# Shaping a nanobody against a winged helix-turn-helix regulator

The target is a bacterial winged helix-turn-helix transcriptional regulator.

Target sequence: MKKPNKDAVGGPVALTCRSEETGPLRDLLAKIGDKWSILLMVSLSRRPGYRARFSELQRLIDGISQRMLTTTLRQLERDGLLSRHVFAEVPPRVEYELTPLGLSLLEPMRTLVHWIGSNWDVIKEARVGFDHRIR

Starting nanobody, numbered sequentially along its chain: QVQLVESGGGLVQPGGSLRLSCAASGFTFSDYIMNWVRQPPGKGLEWVSDINQDGDYKTYVDSVEGRFTIIRDNDKKMVYLQMTSLKTEDTAVYYCAKDNYDDENDYLTHEGQGTQVTVSS

Co-folded model of the target and the binder:
């Protein structure tokens, strides 16, 4: 009769992937795992109003080139994770802001980063063991 | 030196169409997001549209969405604004603009003289 579980999960809990379901998921996961995307979203999340200018972000993200920053910003904008605002000033000012969707992604990302940090020593030891055997 | 030269404006009736052109030089055109902004009579600048470096992602202010199309040609270093279903409120001087990423501030550079669009009965 009633089926309240329609709201249970976003369904395709990523973990049970068929080929047509894995493509979009893989693309998003690659962006989440991308060094520049992570640094950019974290940097924005620390700014008042979750907003920043391009030059502020470039200074905050050590080593990012102009090309890489523009590319990363537009990819995140395309996915709805941030927005680009042009303000009617003279000259017109441009800012970037995390969207509510982008903000909501920070919690899962923080959990993943915490797991990596908590398990890094174990992972490093496994790597050393592996590298020792293939020497 | 950055140069942006707009053309293609004119007088049209409401409902008409017009295509604006912008010739760009003095910078690596394909590295930059390009924009159209406009200045209606007696008003400040309004952002109209932008287009990413590859030309496959475009955004528009709500009032022109569905009527205007921004296009770029990286080989010719050109930006266009195809305008259809023009309304009197579209009357303005139109400028193409390049995003600016220098250390002092982030803004749109509109170096050209602009091109006048007048929509009038």

All structures and binding effects described here are computed predictions, not measurements.

## The target's Pro91–Val94 stretch

Problem: What does Tyr107Gly do to the starting nanobody?

Solution: It brings a large predicted gain and becomes the incumbent, the design on which further mutations are made. The starting nanobody cannot be placed reliably on the target, whereas this variant can, with Gly107 just grazing target Arg53, Pro92, Arg93 and Val94. Glycine offers almost no contact, so it probably helps by removing bulk or letting the loop bend.

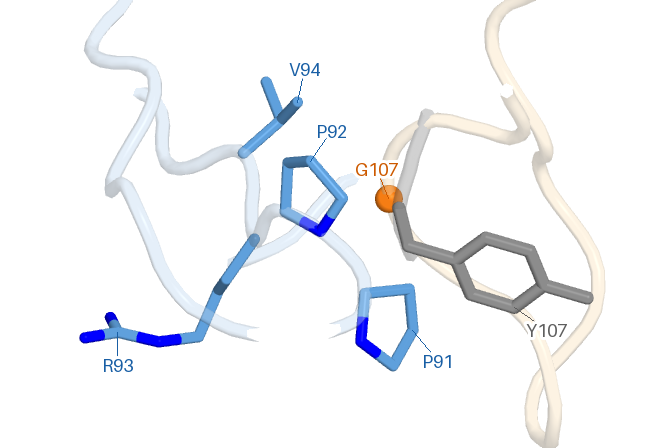
Tyr107Gly beside target Pro91, Pro92, Arg93 and Val94, with the old side chain gray, the new residue orange and the target's residues blue. Dashes in these pictures mark polar contacts in a single prediction; the description keeps to bonds found in a majority of the models.

## Along the target's Gln66–Arg78 helix

Problem: How does Tyr57Ile fare?

Solution: The variant is predicted to bind more tightly and becomes the incumbent. Binder Tyr57 lies against target Arg74, Glu77 and Arg78; isoleucine keeps both arginine contacts and leaves the glutamate. Elsewhere, binder Asp106 gains contact with target Phe54. The smaller side chain may let the nanobody settle better.

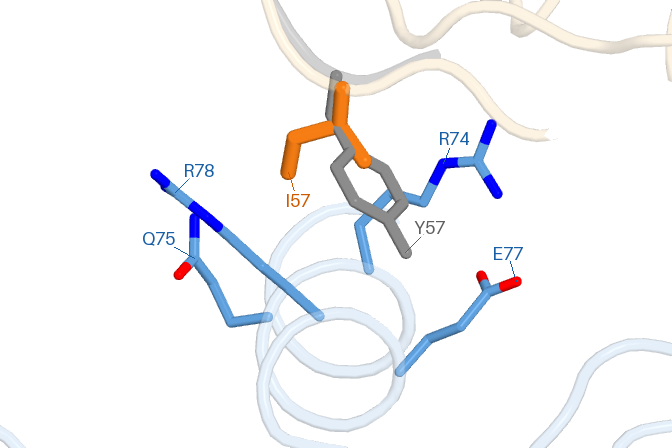
Tyr57Ile with target Arg74, Gln75, Glu77 and Arg78.

Problem: What follows from Gln53Leu?

Solution: A large predicted loss follows, so the incumbent stays. Binder Gln53 hydrogen-bonds to target Thr70, which leucine's side chain cannot do, and the variant has no dependable placement. Losing that bond without compensation may be the cause.

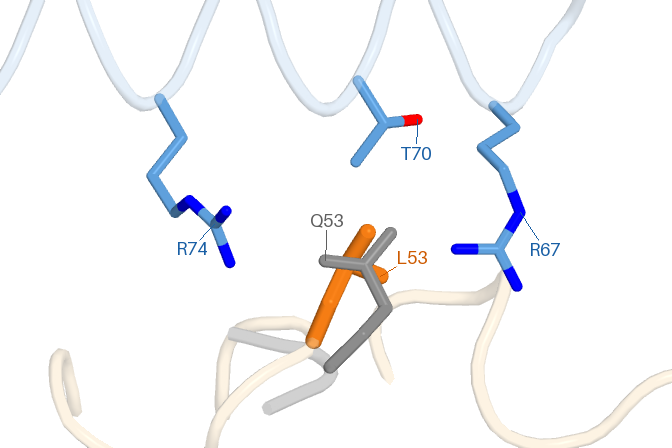
Gln53Leu with target Arg67, Thr70 and Arg74.

Problem: Does Ser30Glu make a difference?

Solution: It scores about level with the incumbent and is not kept. Serine and glutamate both merely brush target Arg67, so the added charge finds no salt bridge.

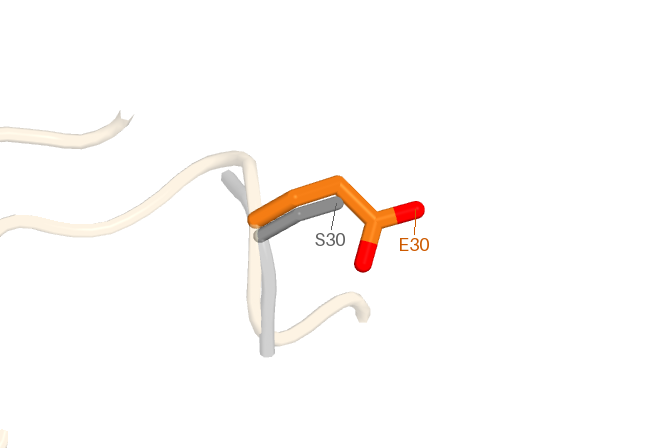
Ser30Glu, with no target residue close enough to draw.

Problem: What about the shorter acid, Ser30Asp?

Solution: Predicted binding is essentially unchanged, and serine stays. Aspartate likewise only skims target Arg67, suggesting a position at the interface's rim.

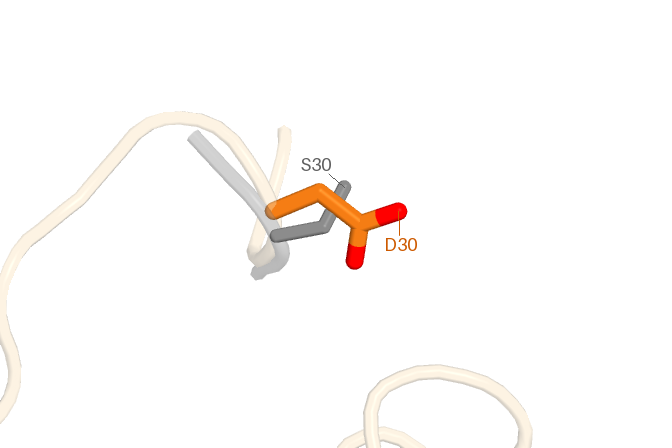
Ser30Asp, with no target residue within drawing range.

## Between the target's helix and strands

Problem: What happens when Asp99Glu lengthens an acidic side chain?

Solution: The variant is predicted to bind more weakly and is dropped. Both acids form a salt bridge with target Arg84, so the contacts do not explain the loss. The extra length may simply fit less comfortably.

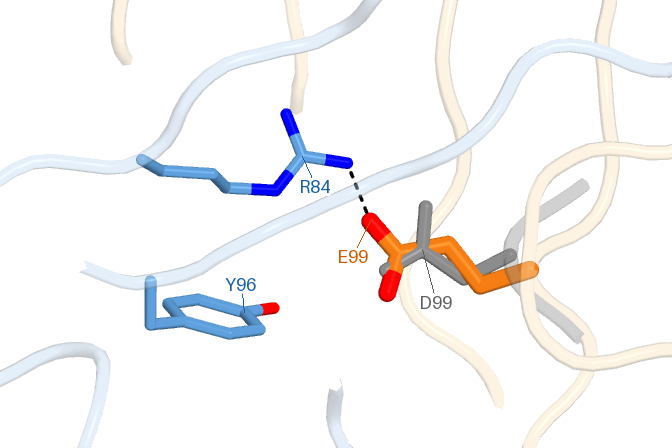
Asp99Glu with target Arg84 and Tyr96.

Problem: How does the interface respond to Ile33Trp?

Solution: This variant scores far below the incumbent and is discarded. Binder Ile33 rests against target Arg74, but with tryptophan no reliable binding arrangement emerges. The large ring probably lacks room.

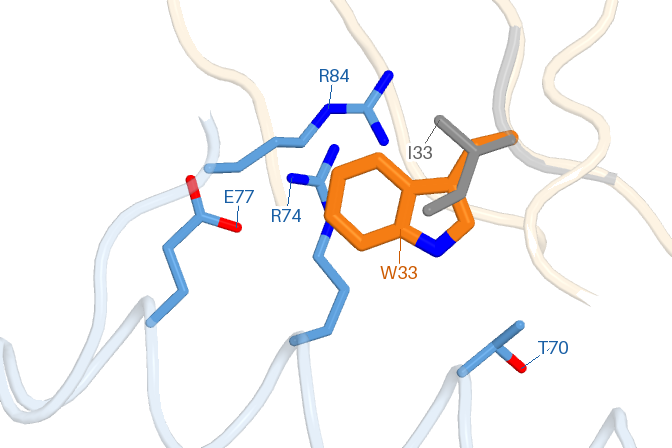
Ile33Trp laid onto the earlier design's pose, with target Thr70, Arg74, Glu77 and Arg84.

Problem: What does Gln53Leu+Gly107Tyr do?

Solution: The pair gives a predicted loss and is not kept. Binder Leu53 trades the hydrogen bond to target Thr70 for packing against Arg67 and Thr70, while binder Tyr107 replaces glycine's glancing contacts by leaning on target Pro91. Binder Asp31 and Tyr32 gain contacts with target Gln66. However, binder Asp54 loses its salt bridge to target Arg67, and binder Asp106 its backbone hydrogen bond to target Arg53. These losses may outweigh the gains.

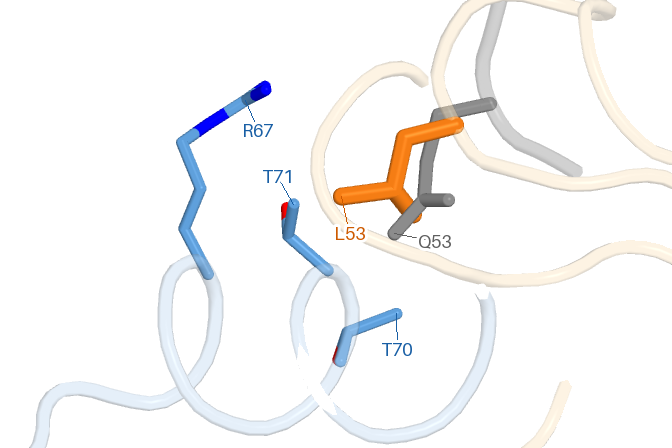
Gln53Leu with target Arg67, Thr70 and Thr71.

Problem: Does moving a side-chain branch with Leu108Ile matter?

Solution: The variant scores below the incumbent, so leucine stays. Both residues contact target Val86, Pro92 and Val94 and hydrogen-bond to Pro92, backbone to backbone. Binder Asp106, though, loses contact with target Phe54. Branching nearer the backbone may nudge the loop.

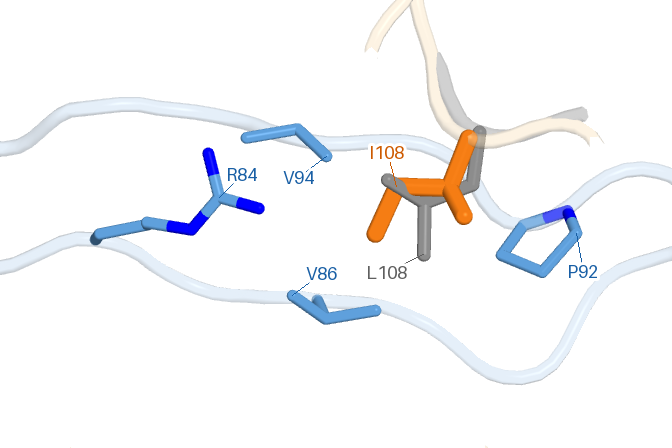
Leu108Ile with target Arg84, Val86, Pro92 and Val94.

## Around target Arg67 and Arg74

Problem: What comes of Asn52Asp+Gln53Leu?

Solution: The pair is predicted to bind more tightly and becomes the incumbent. Binder residue 52 lies against target Arg74 before and after, while Leu53 exchanges the hydrogen bond to target Thr70 for packing against Arg67 and Thr70. Binder Asp31 gains a salt bridge to target Arg67 and a backbone hydrogen bond to target Gln66, which binder Tyr32 now touches. Binder Tyr101 and Asp106 lose packing with target Thr70 and Phe54, respectively.

Gln53Leu alone gives a large predicted loss on the same background, so Asp52 makes the difference when leucine is present. Its charge may suit the nearby arginine, although no salt bridge appears.

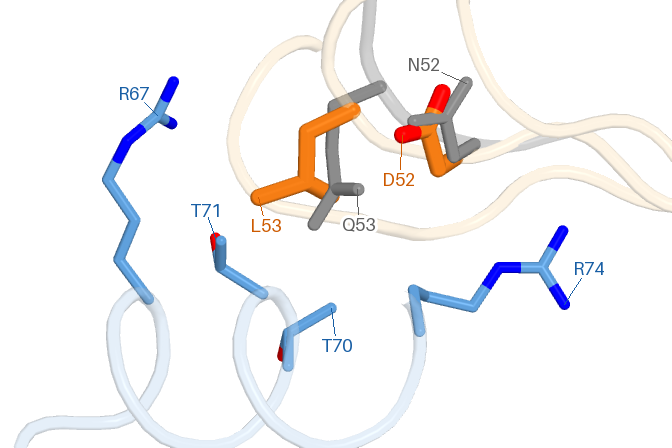
Asn52Asp+Gln53Leu with target Arg67, Thr70, Thr71 and Arg74.

Problem: How does Ser30Asp fare on this new incumbent?

Solution: It scores about the same and is set aside. Either residue hydrogen-bonds to target Arg67 through its backbone, which may be why the side chain matters little.

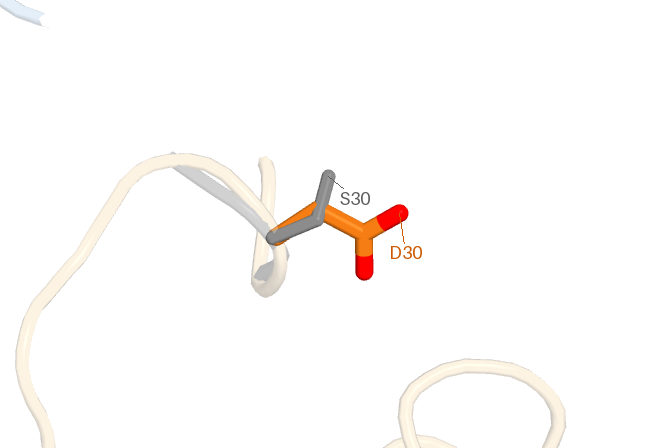
Ser30Asp, with no target residue near enough to show.

## The binder's Asp99–Leu108 loop and the helix contacts

Problem: What is the effect of Asp106Trp+Leu108Met?

Solution: The result is a predicted loss, and neither mutation is kept. Binder Asp106 hydrogen-bonds with target Arg53, Phe54 and Ser55. Tryptophan gives up that network to lie against target Arg53, Arg93 and Val94, with a backbone hydrogen bond to Arg93. Binder Met108 preserves leucine's contacts. The lost network is the likelier cause, but the two mutations are not tested separately.

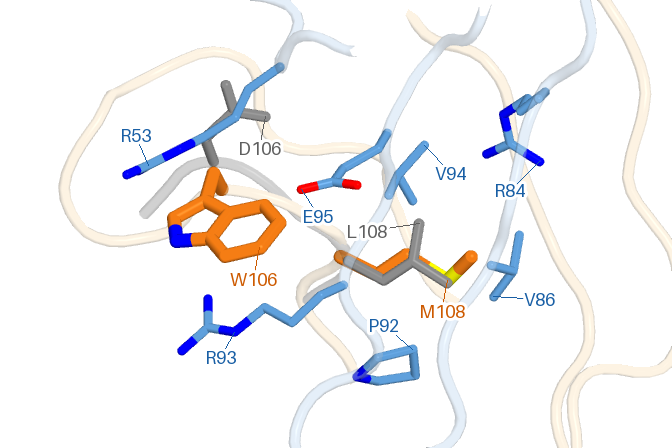
Asp106Trp+Leu108Met with target residues including Arg53, Val86, Pro92, Arg93 and Val94.

Problem: What does Gly107Tyr do by itself?

Solution: The variant is predicted to bind more weakly, so glycine remains. Tyrosine swaps glycine's faint contacts for packing against target Pro91, and new contacts appear elsewhere, but binder Asp106 again loses its backbone hydrogen bond to target Arg53. The ring seems to shift the neighbouring backbone.

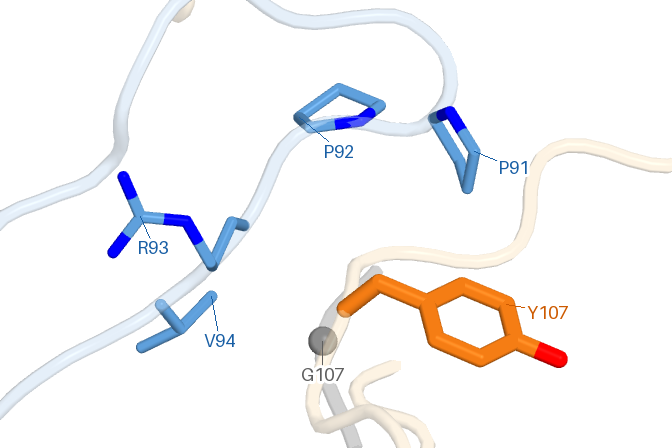
Gly107Tyr with target Pro91, Pro92, Arg93 and Val94.

Problem: What if Asp99Asn removes a charge but keeps the shape?

Solution: The predicted loss is large, and aspartate stays. The salt bridge to target Arg84 becomes a hydrogen bond, and binder Leu108 loses contact with target Val86. Taken with Asp99Glu, this suggests that both charge and length matter here.

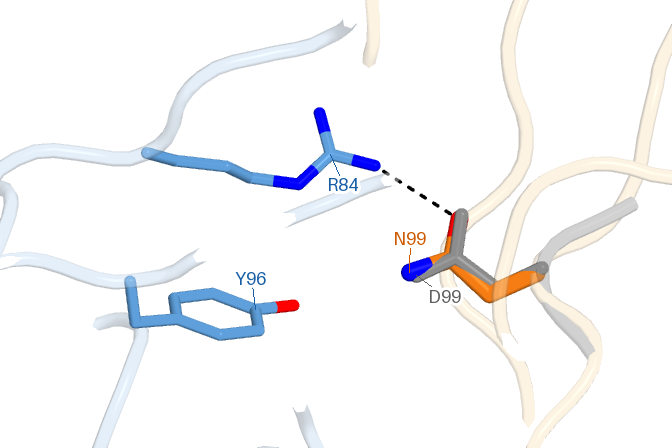
Asp99Asn with target Arg84 and Tyr96.

Problem: Where does Leu53Thr+Tyr101Lys land?

Solution: It scores far below the incumbent and is dropped. Binder Thr53 loses leucine's hold on target Arg67 and Thr70, and binder Ser30, Asp31 and Tyr32 lose contacts with the same helix. Binder Lys101 touches target Phe54 and Gln66 as tyrosine does, but brings positive charge to an arginine-rich surface. Either mutation could be responsible.

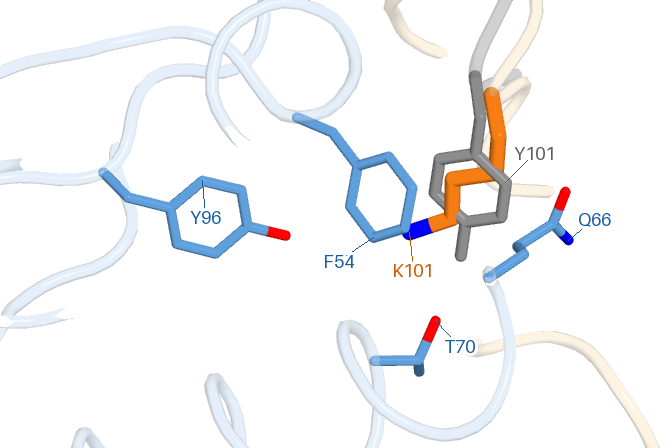
Tyr101Lys with target Phe54, Gln66, Thr70 and Tyr96.

Problem: How does Asp31Glu compare?

Solution: Predicted binding hardly changes, and aspartate is retained. Both acids make the backbone hydrogen bond to target Gln66 and the salt bridge to target Arg67. Glutamate's extra packing against that arginine brings no evident benefit.

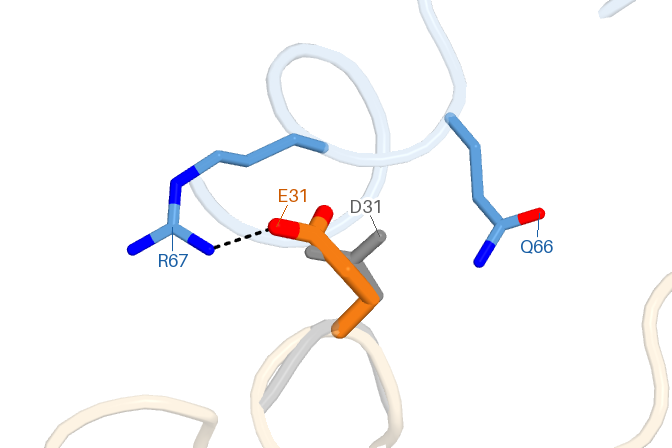
Asp31Glu with target Gln66 and Arg67.

## The whole interface

The best design carries Asn52Asp+Gln53Leu+Tyr57Ile+Tyr107Gly. It is predicted to bind far more tightly than the starting nanobody, with a confidently modelled interface.

Final sequence: QVQLVESGGGLVQPGGSLRLSCAASGFTFSDYIMNWVRQPPGKGLEWVSDIDLDGDIKTYVDSVEGRFTIIRDNDKKMVYLQMTSLKTEDTAVYYCAKDNYDDENDGLTHEGQGTQVTVSS

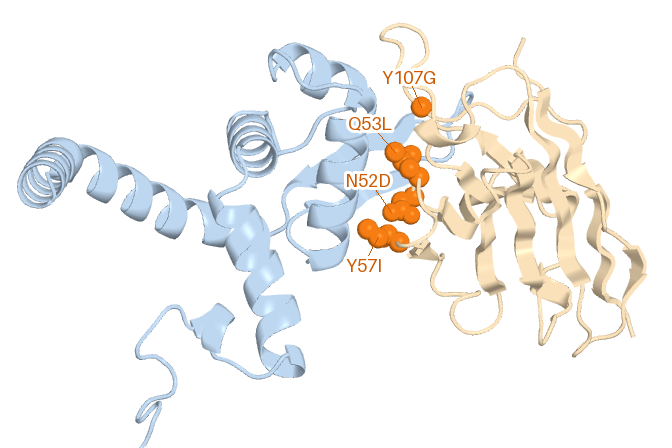
The final complex, with the target pale blue, the binder pale orange and side chains that differ from the start as orange spheres.

The predictions favor well-placed acids facing this target's arginines. Binder Asp99 pairs with target Arg84, binder Asp50 with target Arg74 and Arg84, and binder Asp31 and Asp54 with target Arg67. Binder position 99 prefers aspartate, position 31 accepts either acid, and position 30 gains nothing from one.

Against the target's helix, the models favor medium-sized hydrophobic side chains: binder Ile33, Ile57 and Leu53, the last only alongside Asp52. In the binder's long loop, they favor Asp106 for hydrogen bonding, Gly107 for room, and Leu108 against target Val86, Pro92 and Val94.

They argue against bulky rings at binder positions 33 and 107, a longer or neutral residue at 99, isoleucine at 108, and the pairs Asp106Trp+Leu108Met and Leu53Thr+Tyr101Lys.